Mutating a minibinder against a Virgibacillus PrcB family protein

The target is a protease complex subunit of the PrcB family from Virgibacillus, and the sequence used may represent only one domain.

Target sequence: MSDKLAFQKTKVDAAPDNVQEWIRQNRSKQQNKVFRENGKTYVVILLGQKTTGGYNVEMEQIRRAKTENGNSINLVSYSVTEPEQGSINIQVLTYPMAIAVLDGEVKGEFQFKRKKNGEK

Starting binder, 91 residues: SEKRRFKKVAEILSKVLKSARTNSPAAKRLMKKLLEAVKKKDSVEEARKYLKKLKEENKDNPIAYQVIEDFENYFENAIFDYMDEIRKALQ

Here is the predicted structure of the unmutated complex.
Amino acid sequence: MSDKLAFQKTKVDAAPDNVQEWIRQNRSKQQNKVFRENGKTYVVILLGQKTTGGYNVEMEQIRRAKTENGNSINLVSYSVTEPEQGSINIQVLTYPMAIAVLDGEVKGEFQFKRKKNGEK
Amino acid sequence: SEKRRFKKVAEILSKVLKSARTNSPAAKRLMKKLLEAVKKKDSVEEARKYLKKLKEENKDNPIAYQVIEDFENYFENAIFDYMDEIRKALQ
């Protein structure tokens, strides 16, 4: 019995117009949002504007979970790669983001958890 | 047309890469090779497939993997910037 939700990773130009417009307006900000559109659910993670390459956002998992109050939520786990000091540095403005699409208009609140990329 | 969209995207990406400062001449050389290879593709989707395959082929080479991944992100930004140009022109 799996609490994981199936999703596919997609690109901005494959998203509905309202999702694309929201990204255009907000991609310089660190912000997350969920859209329910045409029988699909789009989960968007924006990391905001960066001044170099070396950043990447990966959607790791979406699963049903319960809060301390017993409420059912959809928990999005994601990871972020950041450039290491002394590594390759390419000075280009970037807007790291991830977009997931799920079949159906998934009910309930979405919450986001950033997994730590360990020095560990 | 799809060919014109792709040509415009490639032009945007070329300008970004010309102005990019880097601490790695090897990375810049690879970026230039990636740009030339992408320019030979017929569409955005062909370019995406090519880059995804190339990144997987280099998963055991951290430097190449990072350069290809950065290039993918720059390519996606160029696509987005082109779309923004189109939307502004329709206002």

The site on the target includes a largely polar stretch from Lys11 to Arg27, a segment from Gly53 to Asn56, and a loop from Ser87 to Tyr95, with Met97 just beyond. All structures and binding effects here are computed; none has been measured. Each round mutates the incumbent, the best binder so far, and is judged against it.

Round 1. What does tyrosine in place of Arg21, in a binder loop, do?

Result: The mutation is predicted to be deleterious. Tyrosine keeps arginine's backbone hydrogen bond and contact with target Gln91, so the local picture explains little. Elsewhere, binder Asn23 loses touch with target Ile88, and binder Met83 with target Gln20.

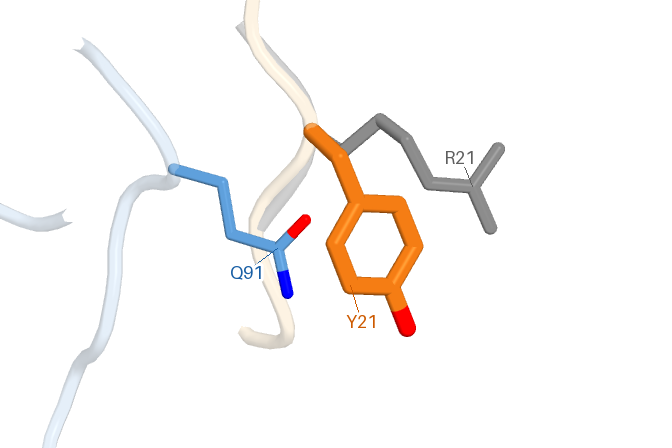
Tyrosine (new, orange) in place of Arg21 (old, gray), with target Gln91 (blue). Only one of the repeated predictions is pictured each time, with dashes for its possible hydrogen bonds; the text counts only contacts that most of the models share.

Round 2. How does glutamine in place of Phe80, in the binder's fourth helix, fare?

Result: It is predicted to be neutral, and the incumbent stays. Phenylalanine lies against target Val12, Ile23, Arg24 and Arg27. Glutamine keeps only Arg27 but hydrogen-bonds to it, and binder Asn73 gains a hydrogen bond to target Asn56. These polar gains may offset the lost packing.

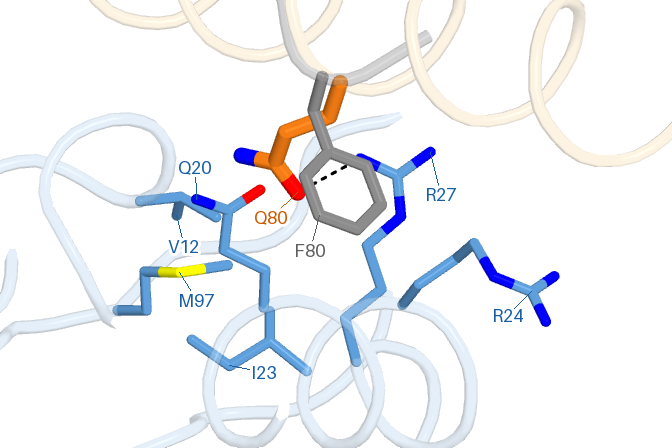
Glutamine in place of Phe80, with target Val12, Ile23, Arg24 and Arg27.

Round 3. What about leucine in place of neighboring Ile79?

Result: No real difference is computed, so isoleucine remains. Both isomers rest against target Asp13, which may be why the swap matters little, even though binder Asn73 loses its hydrogen bond to the backbone of target Tyr55.

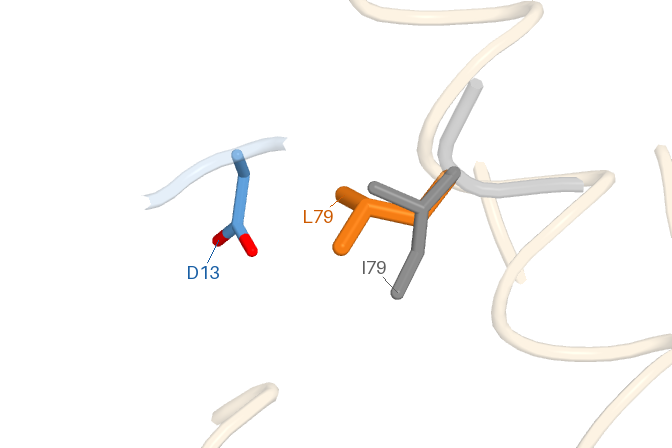
Leucine in place of Ile79, with target Asp13.

Round 4. What is the effect of glutamine in place of Arg48, in the third helix?

Result: The change is computed to be unfavorable. Glutamine still touches target Lys11 but, being uncharged, cannot keep arginine's salt bridge with target Asp13. That loss probably outweighs the accompanying relief of binder Glu45 and Glu76 no longer sitting near Asp13's like charge.

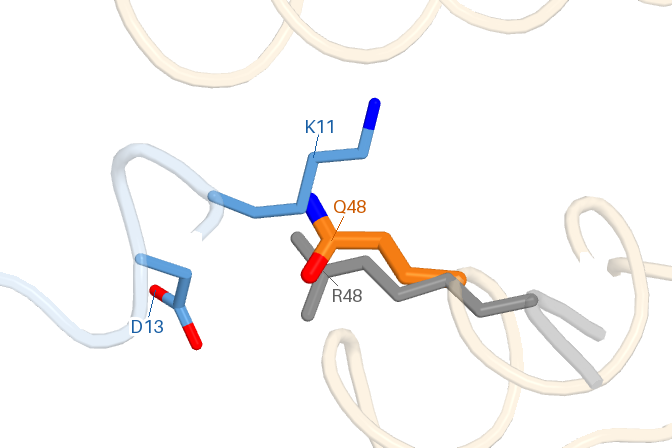
Glutamine in place of Arg48, with target Lys11 and Asp13.

Round 5. What follows from serine in place of Asn73, valine in place of Tyr74 and histidine in place of Glu76?

Result: This fourth-helix variant underperforms in silico. Position 73 trades its hydrogen bond to the target's Tyr55 backbone for one to the Tyr95 backbone. Where tyrosine spans target Gly53, Ile90, Val92 and Thr94, the small valine reaches only Val92, and position 76 shifts from target Lys11 to Val12. Binder Asn23 also loses its backbone-to-backbone bond with target Asn89. No single cause can be isolated.

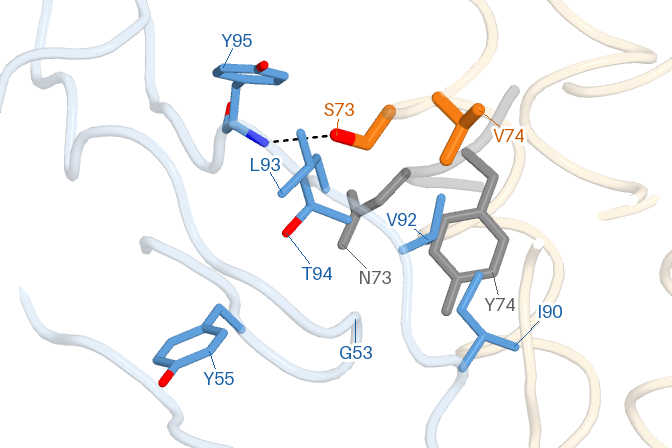
Valine in place of Tyr74 and serine in place of Asn73, with target Tyr55, Val92 and Tyr95.

Round 6. How does isoleucine in place of Phe80 compare?

Result: It is predicted to be beneficial and becomes the incumbent. Isoleucine retains target Val12, Arg24 and Arg27, gives up Ile23 and reaches Met97. A branched aliphatic group may fit among these nonpolar side chains and arginine stems better than a flat ring, while supplying packing that glutamine lacks.

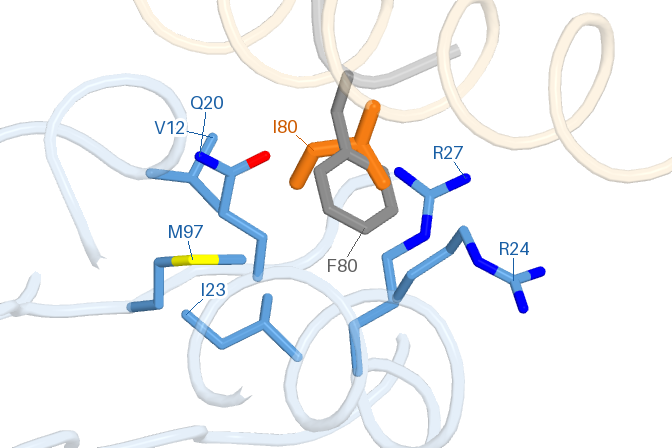
Isoleucine in place of Phe80, with target Val12, Arg24, Arg27 and Met97.

Round 7. What happens with isoleucine in place of Gln66, alanine in place of Asp70 and valine in place of Glu76?

Result: The set is computed to be strongly unfavorable, and the binder cannot be placed reliably. In the incumbent, Gln66 and Asp70 hydrogen-bond to the backbones of target Ile88 and Gly54, while Glu76 touches target Lys11. Nonpolar side chains cannot form such bonds, a plausible reason for the decline.

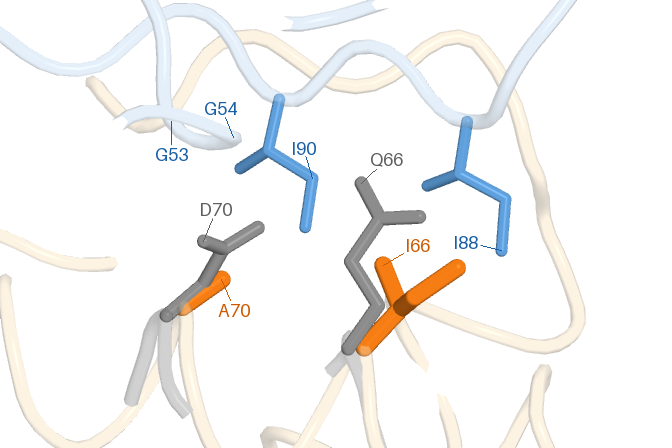
Isoleucine in place of Gln66 and alanine in place of Asp70, overlaid on the earlier pose, with target Gly54 and Ile88.

Round 8. And valine in place of both Gln66 and Ile79, with glutamate in place of Arg87?

Result: The incumbent outperforms this variant in silico. Val66 loses the bond to the target's Ile88 backbone, while Val79 sits more firmly against target Asp13. Reversing the charge at 87 gains a salt bridge with target Arg24 but turns the one with target Glu21 into a like-charge pairing. With those charge effects opposed, position 66 is a reasonable suspect.

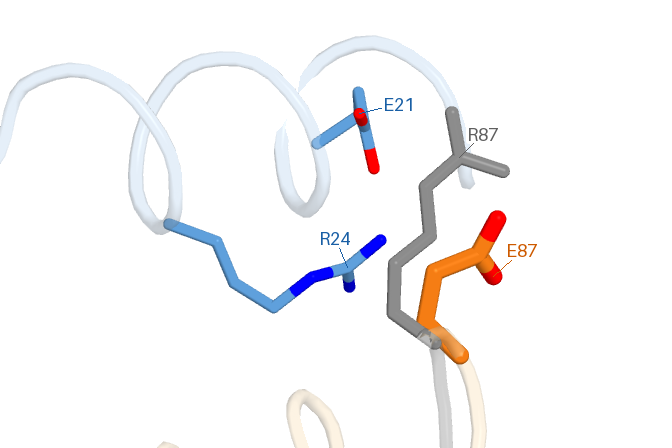
Glutamate in place of Arg87, with target Glu21 and Arg24.

Round 9. What comes of leucine in place of both Tyr74 and Ile80, with aspartate in place of Met83?

Result: The combination is predicted to be neutral and is not kept. Leu74 retains only target Val92, Leu80 misses target Met97, and Asp83 merely grazes target Asp13, which methionine lies against. New contacts, from binder Ala20 to target Val92 and binder Gln66 to target Gly54, may compensate.

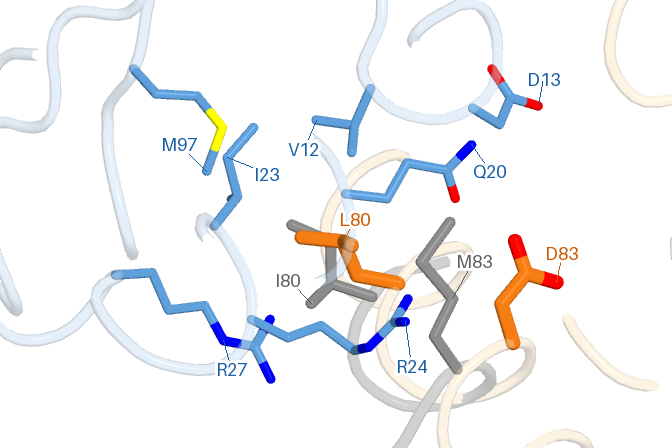
Leucine in place of Ile80 and aspartate in place of Met83, with target Val12, Asp13 and Met97.

Round 10. How do isoleucine in place of Val67, phenylalanine in place of Ile80 and leucine in place of Ile86 perform?

Result: Together they are predicted to be deleterious. Ile67 meets target Ile88 more fully, but binder Ile63 loses it, and position 86 stays off the interface. Phe80 exchanges target Met97 for Ile23 again. This undoes round 6 and probably explains at least part of the decline.

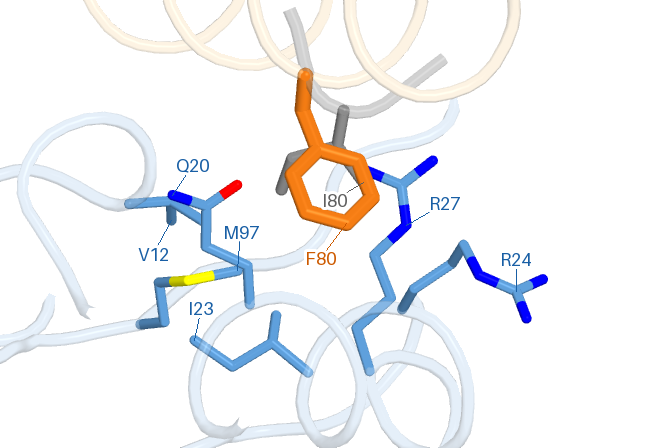
Phenylalanine in place of Ile80, with target Val12, Ile23 and Met97.

Round 11. What about isoleucine in place of Arg21, tyrosine in place of Asn23 and glutamine in place of Glu69?

Result: The variant underperforms in silico by a wide margin. Asn23 hydrogen-bonds to the backbones of target Ser87 and Asn89, whereas tyrosine only leans on target Ile90. Position 21 loses its backbone bond to target Gln91, and binder Thr22 its bond to Asn89. Gln69 still touches target Asn56, so the disrupted pairing of the loops is the likelier cause.

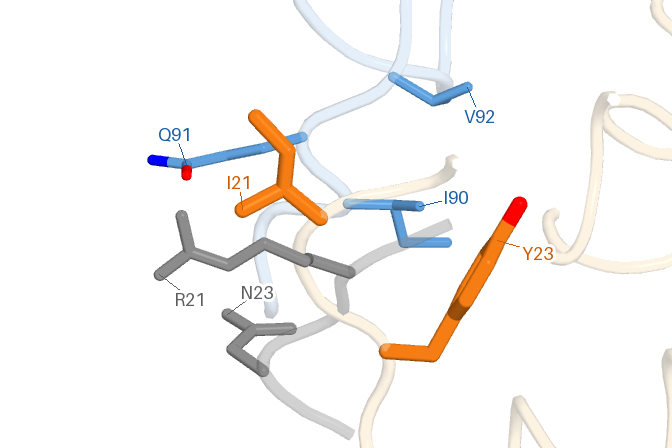
Tyrosine in place of Asn23 and isoleucine in place of Arg21, with the old binder overlaid on the new pose beside target Ile90 and Gln91.

Round 12. What results from phenylalanine in place of Asn23, tyrosine in place of Arg48 and methionine in place of Asn77?

Result: A strongly deleterious effect is predicted, with no trustworthy binding geometry. Phenylalanine cannot make Asn23's side-chain hydrogen bonds, and tyrosine cannot make Arg48's salt bridge with target Asp13. Asn77 only brushes the target in the incumbent, so the other mutations seem more likely to be responsible.

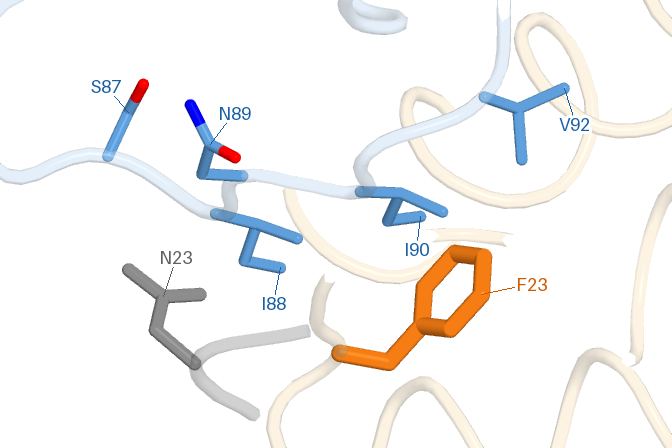
Phenylalanine in place of Asn23, overlaid on the earlier pose, with target Ser87, Ile88 and Asn89.

Round 13. What does glutamate in place of Arg4, in the first helix, do?

Result: This charge reversal is computed to be unfavorable. Neither residue holds a lasting contact with the target. Binder Tyr74 loses touch with target Gly53, but the contacts offer no clear explanation.

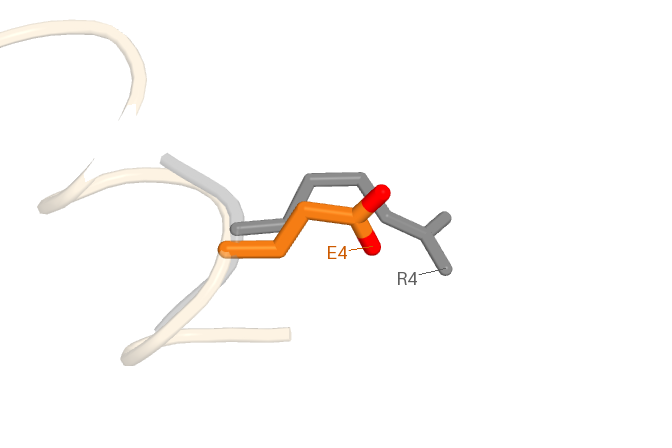
Glutamate in place of Arg4, with no target residue near enough to draw.

Round 14. How about glycine in place of Lys18, lysine in place of Pro25 and aspartate in place of Asn77?

Result: The variant outperforms in silico and takes over as incumbent. Positions 18 and 25, in the first and second helices, remain off the interface. Unlike the loosely placed asparagine, Asp77 rests against target Tyr95 and hydrogen-bonds to its backbone, while its own backbone bonds to target Arg27. An acid suits that positive neighborhood, though the other mutations could contribute by shaping the binder.

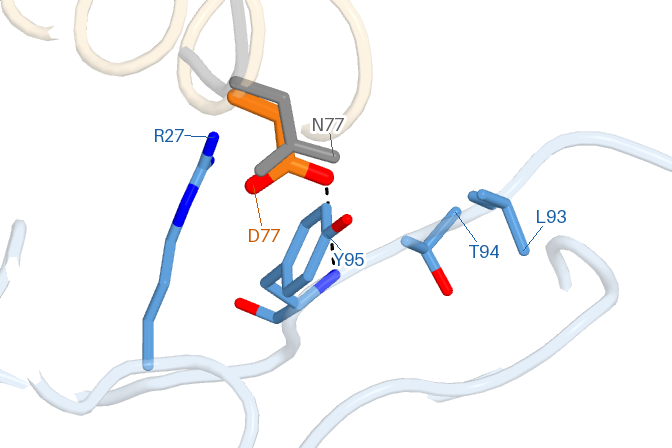
Aspartate in place of Asn77, with target Arg27 and Tyr95.

Round 15. What follows from isoleucine in place of Ala20, tyrosine in place of Thr22 and threonine in place of Asn23?

Result: These loop mutations are computed to be highly unfavorable. Ile20 gains packing with target Val92 and Thr23 touches target Ile90, but the hydrogen bonds from positions 22 and 23 to the target backbone vanish, as does binder Arg21's bond to target Gln91. Nonpolar contact apparently cannot replace this network.

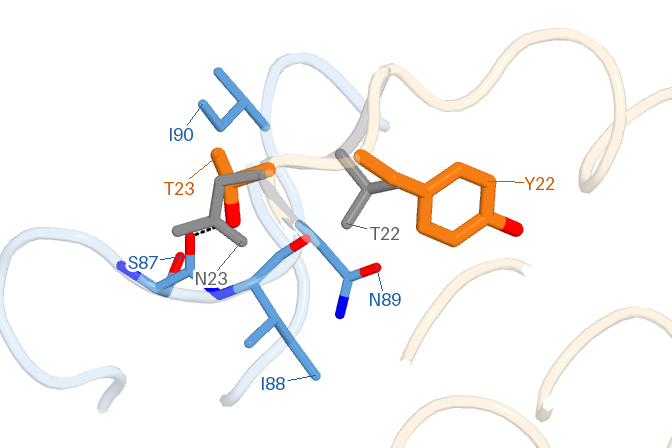
Threonine in place of Asn23 and tyrosine in place of Thr22, with target Ser87, Ile88, Asn89 and Ile90.

Round 16. What is the effect of aspartate in place of Met83, tryptophan in place of Asp84 and glutamate in place of Arg87?

Result: The set is predicted to be deleterious. Asp83 gives up methionine's packing with target Val12 and Asp13. Trp84 touches target Arg24 without the former salt bridge, and Glu87 faces target Glu21 with a like charge where arginine paired with it. Since Asp83 is tolerated in round 9, the lost ion pairs may matter more.

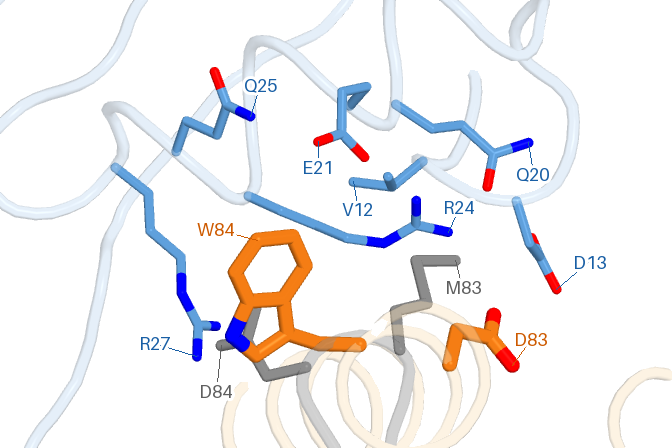
Aspartate in place of Met83 and tryptophan in place of Asp84, with target Val12, Asp13 and Arg24.

Round 17. How do arginine in place of Lys3, glutamine in place of Glu69 and leucine in place of Tyr74 fare?

Result: They are computed to be favorable and are kept. Position 3 stays away from the target, while Gln69 settles against target Asn56, which glutamate only skims in the incumbent. Leu74 again narrows tyrosine's contacts to target Val92, and binder Ala20 replaces binder Val16 against that residue. The ring appears dispensable, but no mutation can be credited alone.

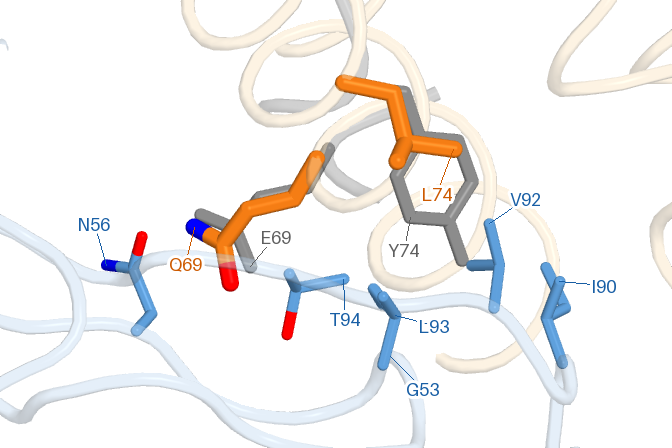
Leucine in place of Tyr74 and glutamine in place of Glu69, with target Asn56 and Val92.

This variant is the best overall, combining the mutations of rounds 6, 14 and 17. It far outperforms the starting binder in silico, and its interface is predicted with confidence.

Final binder: SERRRFKKVAEILSKVLGSARTNSKAAKRLMKKLLEAVKKKDSVEEARKYLKKLKEENKDNPIAYQVIQDFENLFEDAIIDYMDEIRKALQ

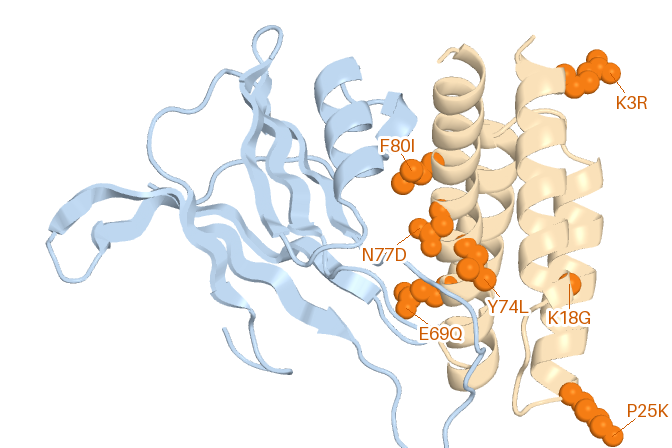
The final complex, with the target pale blue, the binder pale orange and the mutated side chains as orange spheres.

The predictions favor a binder that hydrogen-bonds to the target's exposed backbone. Binder Arg21, Thr22 and Asn23 pair with the target loop from Ser87 to Gln91, while binder Gln66, Asp70, Asn73 and Asp77 reach the backbones of target Ile88, Gly54, Tyr55 and Tyr95. Aromatic groups at 22 or 23 and nonpolar ones at 66 or 70 are best avoided, although that evidence comes from combined mutations.

For packing, the predictions favor isoleucine at binder position 80, between target Val12, Arg24, Arg27 and Met97, and accept leucine at 74 against target Val92, with glutamine at 69 beside target Asn56. They also favor keeping charges complementary: binder Arg48 with target Asp13, binder Asp77 and Asp81 with target Arg27, binder Asp84 with target Arg24, and binder Arg87 with target Glu21. Every variant that removes the charge at 48 or 84, or reverses it at 87, is computed to be unfavorable.